Q: The target is a bacterial ribose-5-phosphate isomerase, with this sequence: MIIYIGADHRGFALKEVLKAHLTDIGNEVVDMGNEVLEDGDDYPDFAIEVANAVSSNPFEDRGIVICGSGVGVDIVANKFPDVRSALVASADQIRAARTDDNVNVLALAADFTDEATAKSIAAAFVETEYDGAEPHQRRIDKITDLELGPIVSGPDEEAPEAEAADSEEQPA

The starting design is a 64-residue minibinder: NRYYYQDKYILEMIAERAKKEGDPEYERILEELKKLEANPEYWLKVFEYFPEYYKKYAEKKKAA

Predicted starting complex, target first:
């Protein structure tokens, strides 16, 4: 499991803290930027890279995205197929998101989350496994179906007559 | 086609980072970008490239 982490200038300090903490507890963390504190940098630049990395290996890898409110990075991450981002304020909330919704990107609000709470949330995020329960997977599959338009794999593509059984092709 | 523009935008971003970092993958990223620009339908092949790229990038960051 690789944990990709990214933040703008407002989340930079918290990103460095979480990167160190998660590495100390035995995780592989890859910093997607910003590599330096750069006043006025744009959170999408880092959230896009984290989300694309997670989207490329969504069942094994996870991401952490941080900005001032956490709202912007959470919005960006959820634009990516097979990415499920949650903006949370507690370890209990991210445990539920992991267990029930297979959340693979943690969004954090640097302006509203102290260091100790952020460490607790990040630890819970990496420690908690998705339970794979049928009702949970059934709901996630509906989200995946919503995302299907232009990405086609497996036996079918979504032509007008496409079979609903396994879903099914190429977007315009 | 939104996936063409998404793939292109992401390839441009990772190429710029690869150049800045001296990443040997830079030439391959430019090649993928050129193929995509020449044929928008290549976006599926770019999508298939990303898992390989991020695996290499993570390995590079571990060695550094």
């Amino acid at each position: 499991m690789i944990i990709y982490i990214g933040a703008d200038h407002r989340g930079f300090a918290l990103k460095e803290v979480l990167k160190a903490h998660l590495t100390d507890i035995g995780n592989e963390v890859v910093d997607m930027g910003n590599e330096v504190l750069e006043d006025g940098d744009d959170y999408p630049d880092f959230a896009i890279e984290v989300a694309n990395a997670v989207s490329s290996n969504p069942f094994e890898d996870r991401g952490i995205v941080i900005c001032g409110s956490g709202v912007g990075v959470d919005i960006v991450a959820n634009k990516f197929p097979d990415v499920r981002s949650a903006l949370v304020a507690s370890a209990d909330q991210i445990r539920a998101a992991r267990t029930d919704d297979n959340v693979n990107v943690l969004a954090l609000a640097a302006d509203f989350t102290d260091e100790a709470t952020a460490k607790s949330i990040a630890a819970a995020f990496v420690e908690t496994e998705y339970d794979g329960a049928e009702p949970h997977q059934r709901r996630i599959d509906k989200i995946t179906d919503l995302e299907l338009g232009p990405i086609v794999s497996g036996p079918d593509e979504e032509a007008p007559e496409a079979e609903a059984a396994d879903s099914e092709e190429q977007p315009a | 086609n939104r996936y063409y523009y998404q793939d292109k935008y992401i390839l441009e971003m990772i190429a710029e980072r690869a150049k800045k970092e001296g990443d040997p993958e830079y030439e391959r990223i430019l090649e993928e970008l050129k193929k995509l620009e020449a044929n928008p339908e290549y976006w599926l092949k770019v999508f298939e490239y990303f898992p390989e790229y991020y695996k290499k990038y993570a390995e590079k960051k571990k060695a550094a």

Where on the target does it sit?

A: Its helices 1 and 3 lie against a helical stretch of the target bearing I48, E49, N52, A53 and S56, flanked by target E28, V30, M32 and F80. Every structure and every gain or loss in binding here comes from computation, with no measurement to confirm it. Each design is compared with the working design, meaning the best so far.

Q: What happens with P51F and K62R, both in helix 3?

A: This ranks better and becomes the working design. P51 rests against target S56, while the larger F51 also reaches N57. R62 keeps lysine's salt bridge to target E28 and adds packing there. The binder shifts, bringing Y3 onto target P81 and Q6 onto target F80, while Y54 leaves target S56. Either edit could be responsible.

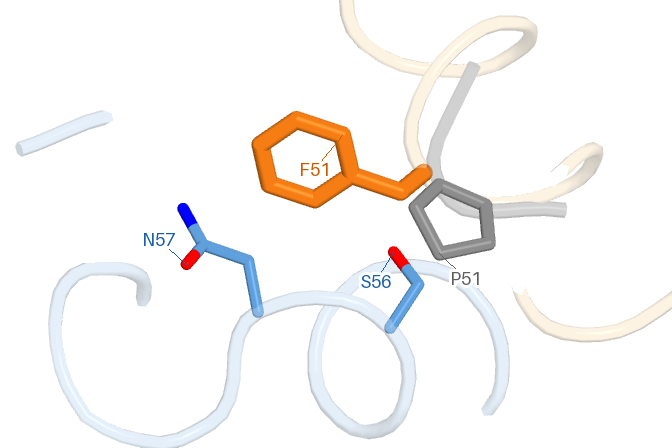
P51F beside target S56 and N57, with the old side chain gray, the new one orange and target residues blue. Here and below, any dashes link polar atoms that lie close in one sampled model; some don't hold up in repeat predictions, and the text doesn't count them.

Q: How about Y54F and K61R in the same helix?

A: The design ranks far worse. Y54 lies against target M32, N52 and A53 and hydrogen-bonds to N52, while K61 pairs with target E35. The variant has no reliable placement. Phenylalanine lacks tyrosine's hydroxyl, so a lost hydrogen bond is a plausible cause, though K61R may contribute.

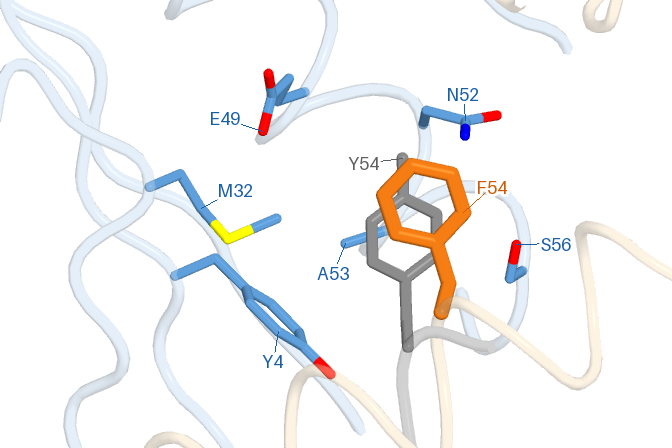
Y54F among target M32, N52 and A53.

Q: And Y9E in helix 1 with Y57F in helix 3?

A: They are predicted to weaken binding greatly. Y9 covers target I48, and Y57 covers target V30 and M32. The new contacts are uncertain, but glutamate would put a charge against nonpolar I48, probably a poor substitute for a ring.

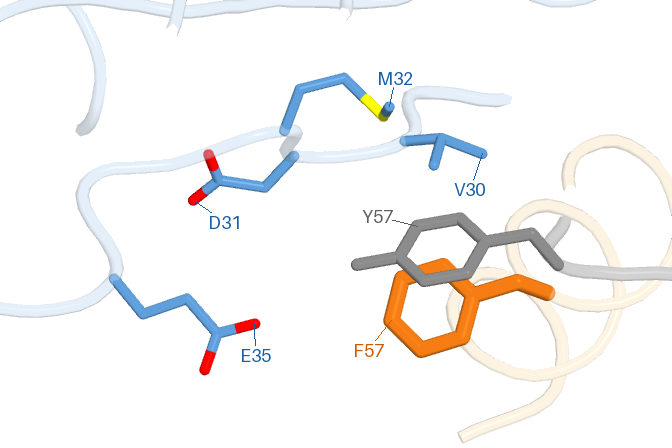
Y57F, overlaid on the earlier pose, near target V30, D31, M32 and E35.

Q: What do R17F in helix 1 and A58M in helix 3 do?

A: That design ranks far worse, with no dependable pose. Phenylalanine cannot keep R17's salt bridge to target E49. A58 only grazes target I2, Y4, E28 and V30, and methionine may be too long for that space. The two effects cannot be separated.

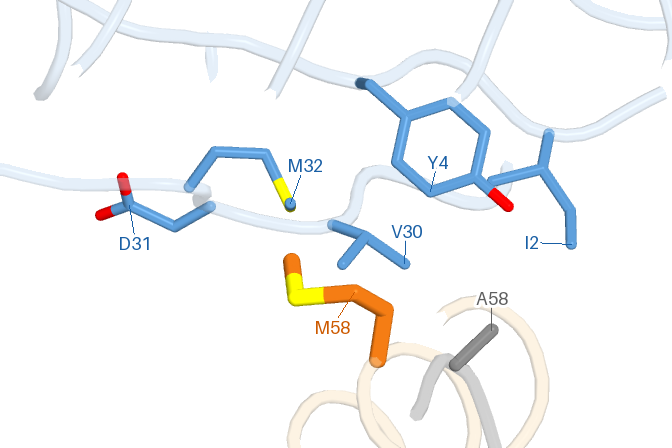
A58M, overlaid on the earlier pose, near target I2, Y4 and V30.

Q: What about W43R and Y54N in helix 3?

A: Predicted binding is much weaker, and the binder's position is unresolved. W43 only brushes target I151, whereas Y54 both packs and hydrogen-bonds at target N52. Asparagine is polar but lacks the ring's reach and surface, making Y54N the likelier cause.

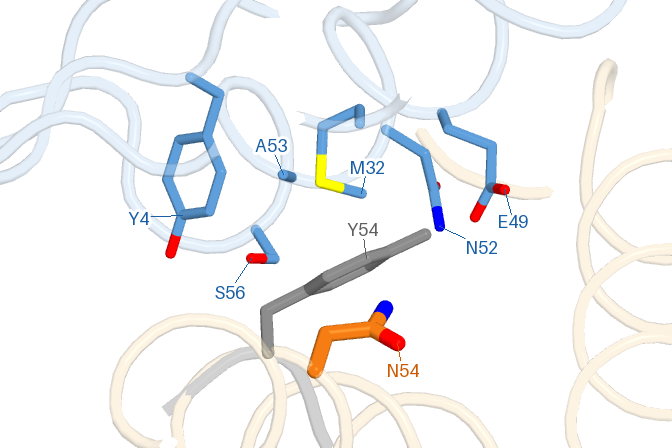
Y54N, overlaid on the earlier pose, near target M32, N52 and A53.

Q: And E41M with K61Y, at opposite ends of helix 3?

A: This ranks far worse. E41 has no lasting target contact, but K61 forms a salt bridge with target E35 that neutral tyrosine cannot. That loss may matter, although there is no trustworthy pose to show it.

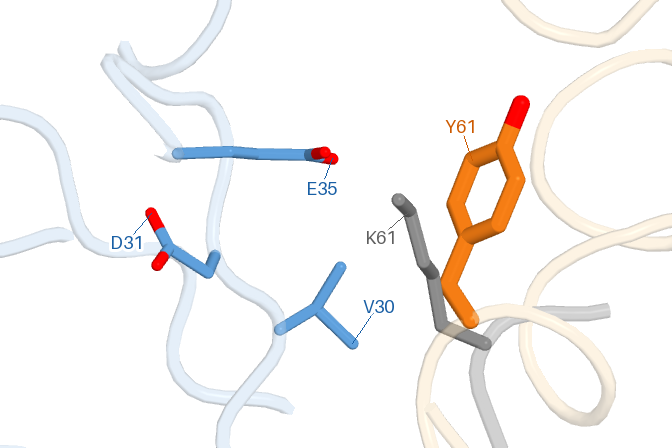
K61Y, overlaid on the earlier pose, near target V30, D31 and E35.

Q: How do Y3F and I10T fare in helix 1?

A: They are predicted to weaken binding sharply. Y3 lies on target P81 and L148 and hydrogen-bonds to the backbone of E147; I10 sits against target I48, N52 and F80. The variant cannot be placed with confidence. Losing the hydroxyl at 3, or putting a small polar group among nonpolar neighbours at 10, could each hurt.

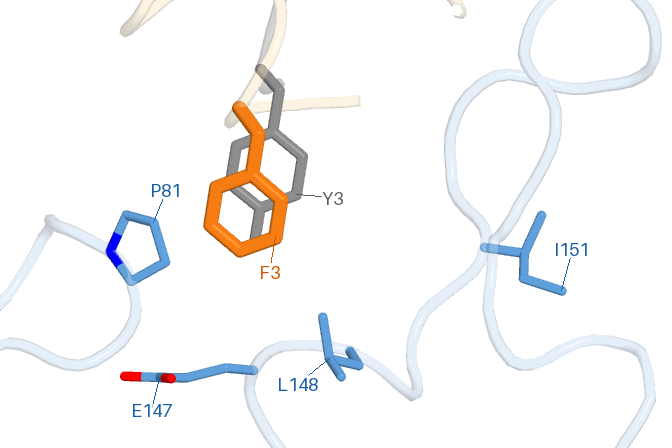
Y3F beside target P81, E147 and L148.

Q: What comes of E41Y and F50N in helix 3?

A: The design ranks far worse and finds no convincing pose. E41 has no steady partner on the target, while F50 presses against target N52. Giving up that ring for a small amide seems the more likely problem.

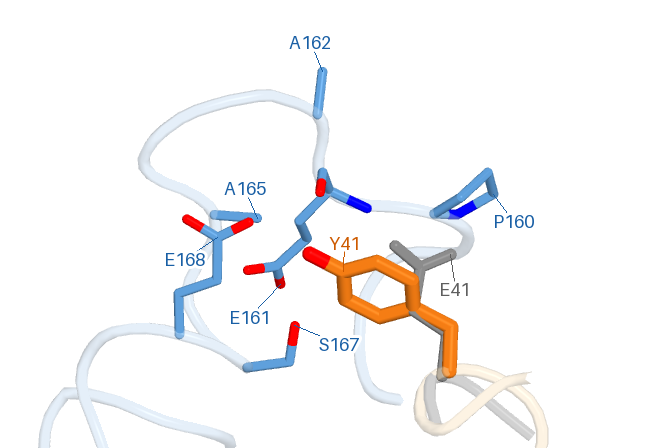
E41Y, overlaid on the earlier pose, near target P160, E161 and A162.

Q: And I14L in helix 1 with F47M in helix 3?

A: This ranks about the same, so neither edit is kept. Either residue at 14 just skims target E49. M47 settles against target S56 and S55, which F47 hardly reaches, and the pose shifts so that E21 no longer sits near the like charge of target E35. These apparent benefits bring no clear predicted gain.

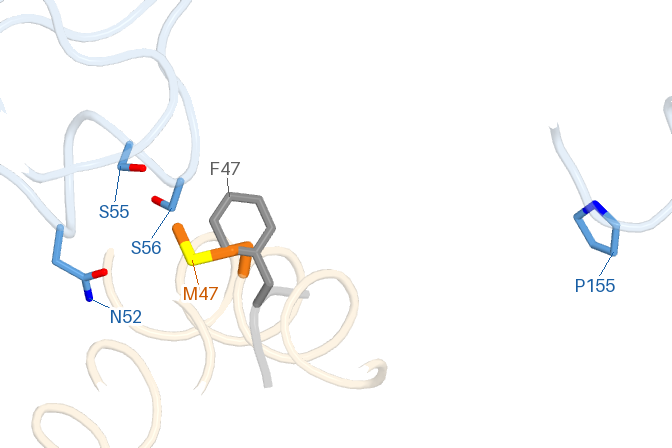
F47M beside target N52, S55 and S56.

Q: What about R2N in the opening loop with F47R?

A: The pair is predicted to strengthen binding, and both join the working design. N2 gives up R2's faint contacts with target E147, Q170 and P171. R47 replaces a glancing ring contact with hydrogen bonds to target N52 and S55. A long hydrogen-bond donor suits those polar residues and probably explains the gain, though it is not tested alone.

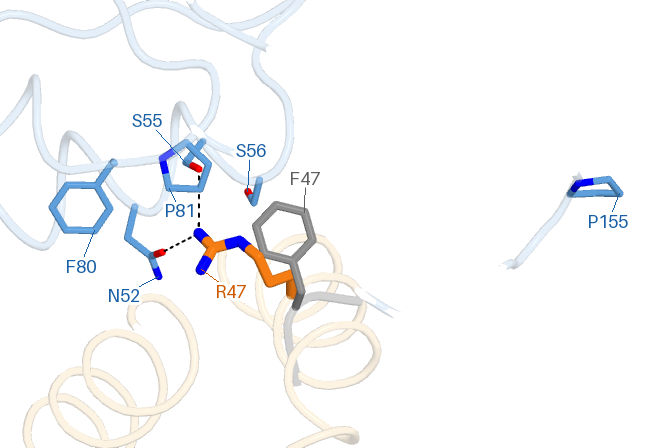
F47R beside target N52, S55, S56 and P81.

Q: From there, what do N2K and R62V do?

A: The design ranks worse. Neither residue at 2 holds a target contact. V62 still touches target E28 but cannot form arginine's salt bridge, which suggests that positive charge matters at this end of helix 3.

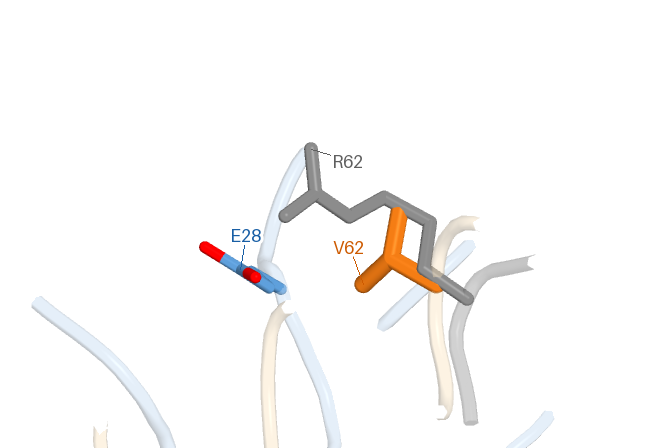
R62V beside target E28.

Q: How about W43K with R47Y?

A: It ranks far worse. Position 43 has no steady target contact before or after. Y47 loses arginine's hydrogen bonds to target N52 and S55 and gains nothing lasting, and binder Q6 loses its bond to the backbone of target K79. Those polar losses probably account for the drop.

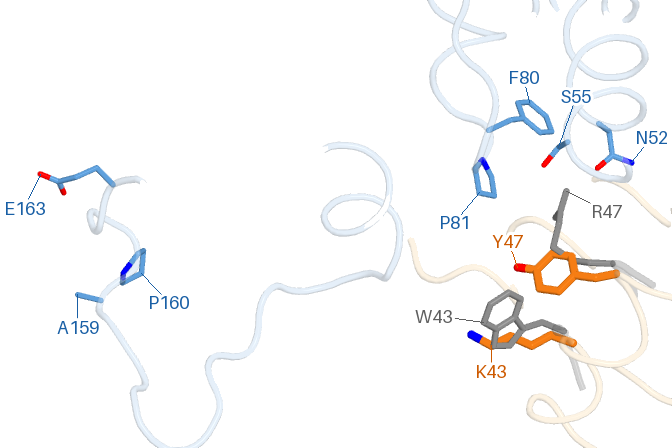
R47Y and W43K, with target N52, S55, F80 and P81.

Q: And I10V in helix 1 with A58V in helix 3?

A: This ranks better and becomes the working design. V10 stays against target N52 and F80 but gives up I48. Where A58 barely reaches target I2 and V30, V58 nestles against target I2 and Y4. A compact nonpolar side chain plausibly fills a gap there, although the edits share the credit.

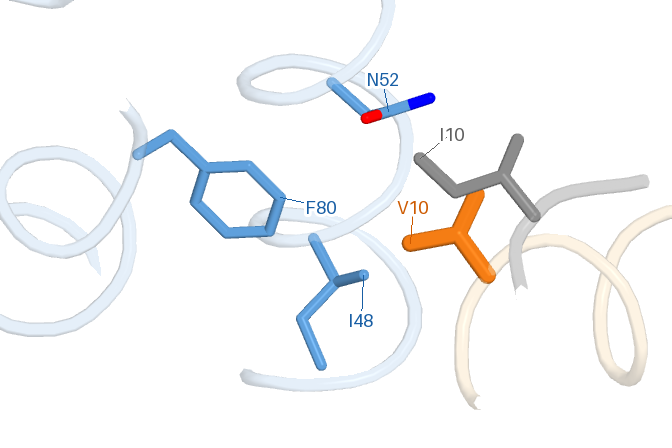
I10V beside target I48, N52 and F80.

Q: What happens with L44D and K45Y in helix 3?

A: Binding is predicted to weaken greatly. Neither position has a steady target contact in either design, so direct contacts don't explain it. The binder does shift, parting Y3 from target L148 and R47 from target P81. Aspartate is a poor helix former, so an effect on the binder's own structure is possible.

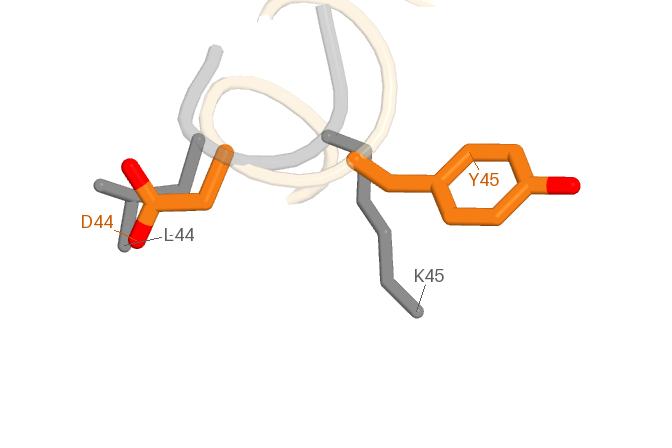
K45Y and L44D, with the old binder overlaid on the new pose and no target residue close enough to draw.

Q: And the neighbouring pair R47L and E48Q?

A: That design ranks far worse, with no reliable placement. E48 holds no target contact, but R47 hydrogen-bonds to target S55 and leans on P81. Leucine's side chain cannot make that bond, which may be part of the cost.

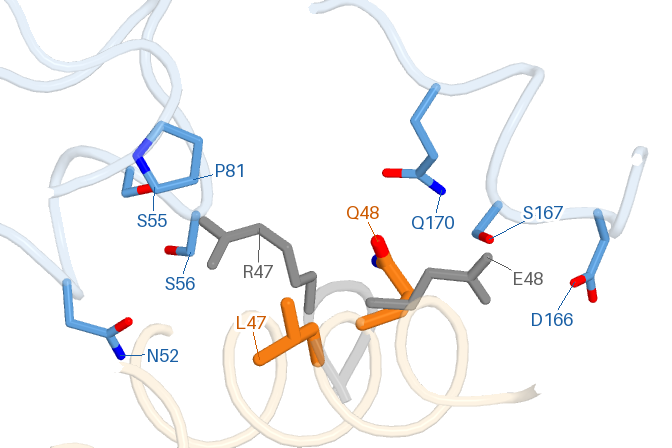
R47L and E48Q, overlaid on the earlier pose, near target N52, S55 and P81.

Q: What about Q6M in helix 1 with R47K?

A: It ranks far worse. M6 still meets target F80 but loses glutamine's hydrogen bond to the backbone of target K79. K47 trades target S55 and P81 for a salt bridge with target D82, and Y3 leaves target L148. Keeping the charge at 47 does not preserve arginine's contacts.

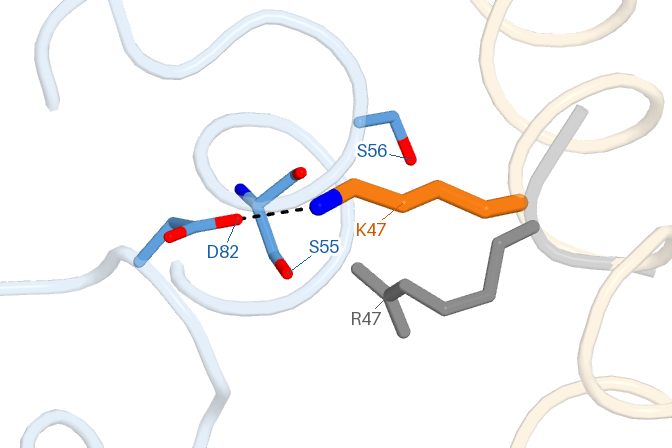
R47K, with the old binder overlaid on the new pose, near target S55, S56 and D82.

Q: And Q6I with L44N?

A: These are predicted to weaken binding. I6 keeps the packing against target F80 but not the bond to target K79, and Y3 again loses target L148. Position 44 has no steady target contact either way. Both nonpolar replacements at 6 point to a role for glutamine's amide, though L44N could act indirectly.

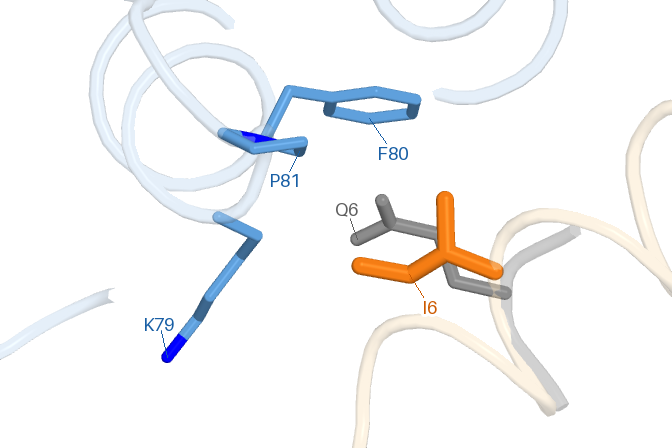
Q6I beside target K79, F80 and P81.

Q: Which design is best overall?

A: The one carrying R2N, I10V, F47R, P51F, A58V and K62R. It ranks far better than the start, and its interface is predicted with confidence. Its sequence is: NNYYYQDKYVLEMIAERAKKEGDPEYERILEELKKLEANPEYWLKVREYFFEYYKKYVEKKRAA

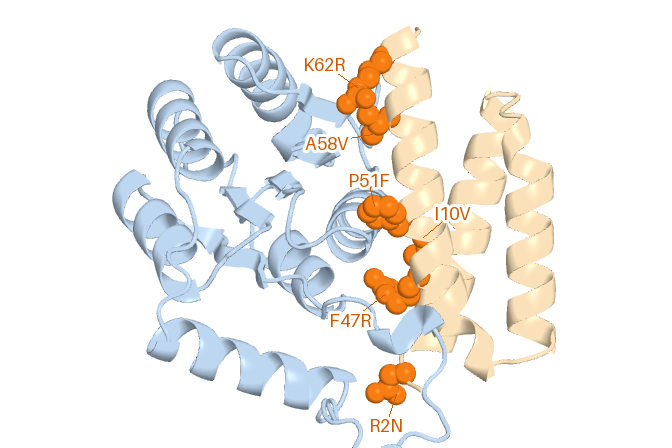
The final complex, with the target pale blue, the binder pale orange and side chains that differ from the start as orange spheres.

Q: So what does this target want from a binder?

A: The predictions favor close packing held in place by specific polar contacts. In helix 3, that means aromatic F50, F51 and Y54 over target N52, A53, S56 and N57, with Y54 hydrogen-bonding to N52, and arginine at 47 reaching target S55 and P81. Y57 and a compact valine at 58 cover the patch formed by target V30, M32, I2 and Y4.

In helix 1, they favor Y3 on target P81 and L148, glutamine at 6 for the backbone of target K79, and Y9, V10 and M13 along the surface around target I48 and F80. Positive charges at binder 17 and 62 meet target E49 and E28.

Designs rank worse when they strip hydroxyls or rings from the interface aromatics, remove salt bridges, or replace Q6 or R47. Polar replacements for binder L44 also accompany losses, despite its lack of steady target contact. Because every edit comes paired with another, each single-position preference remains an inference.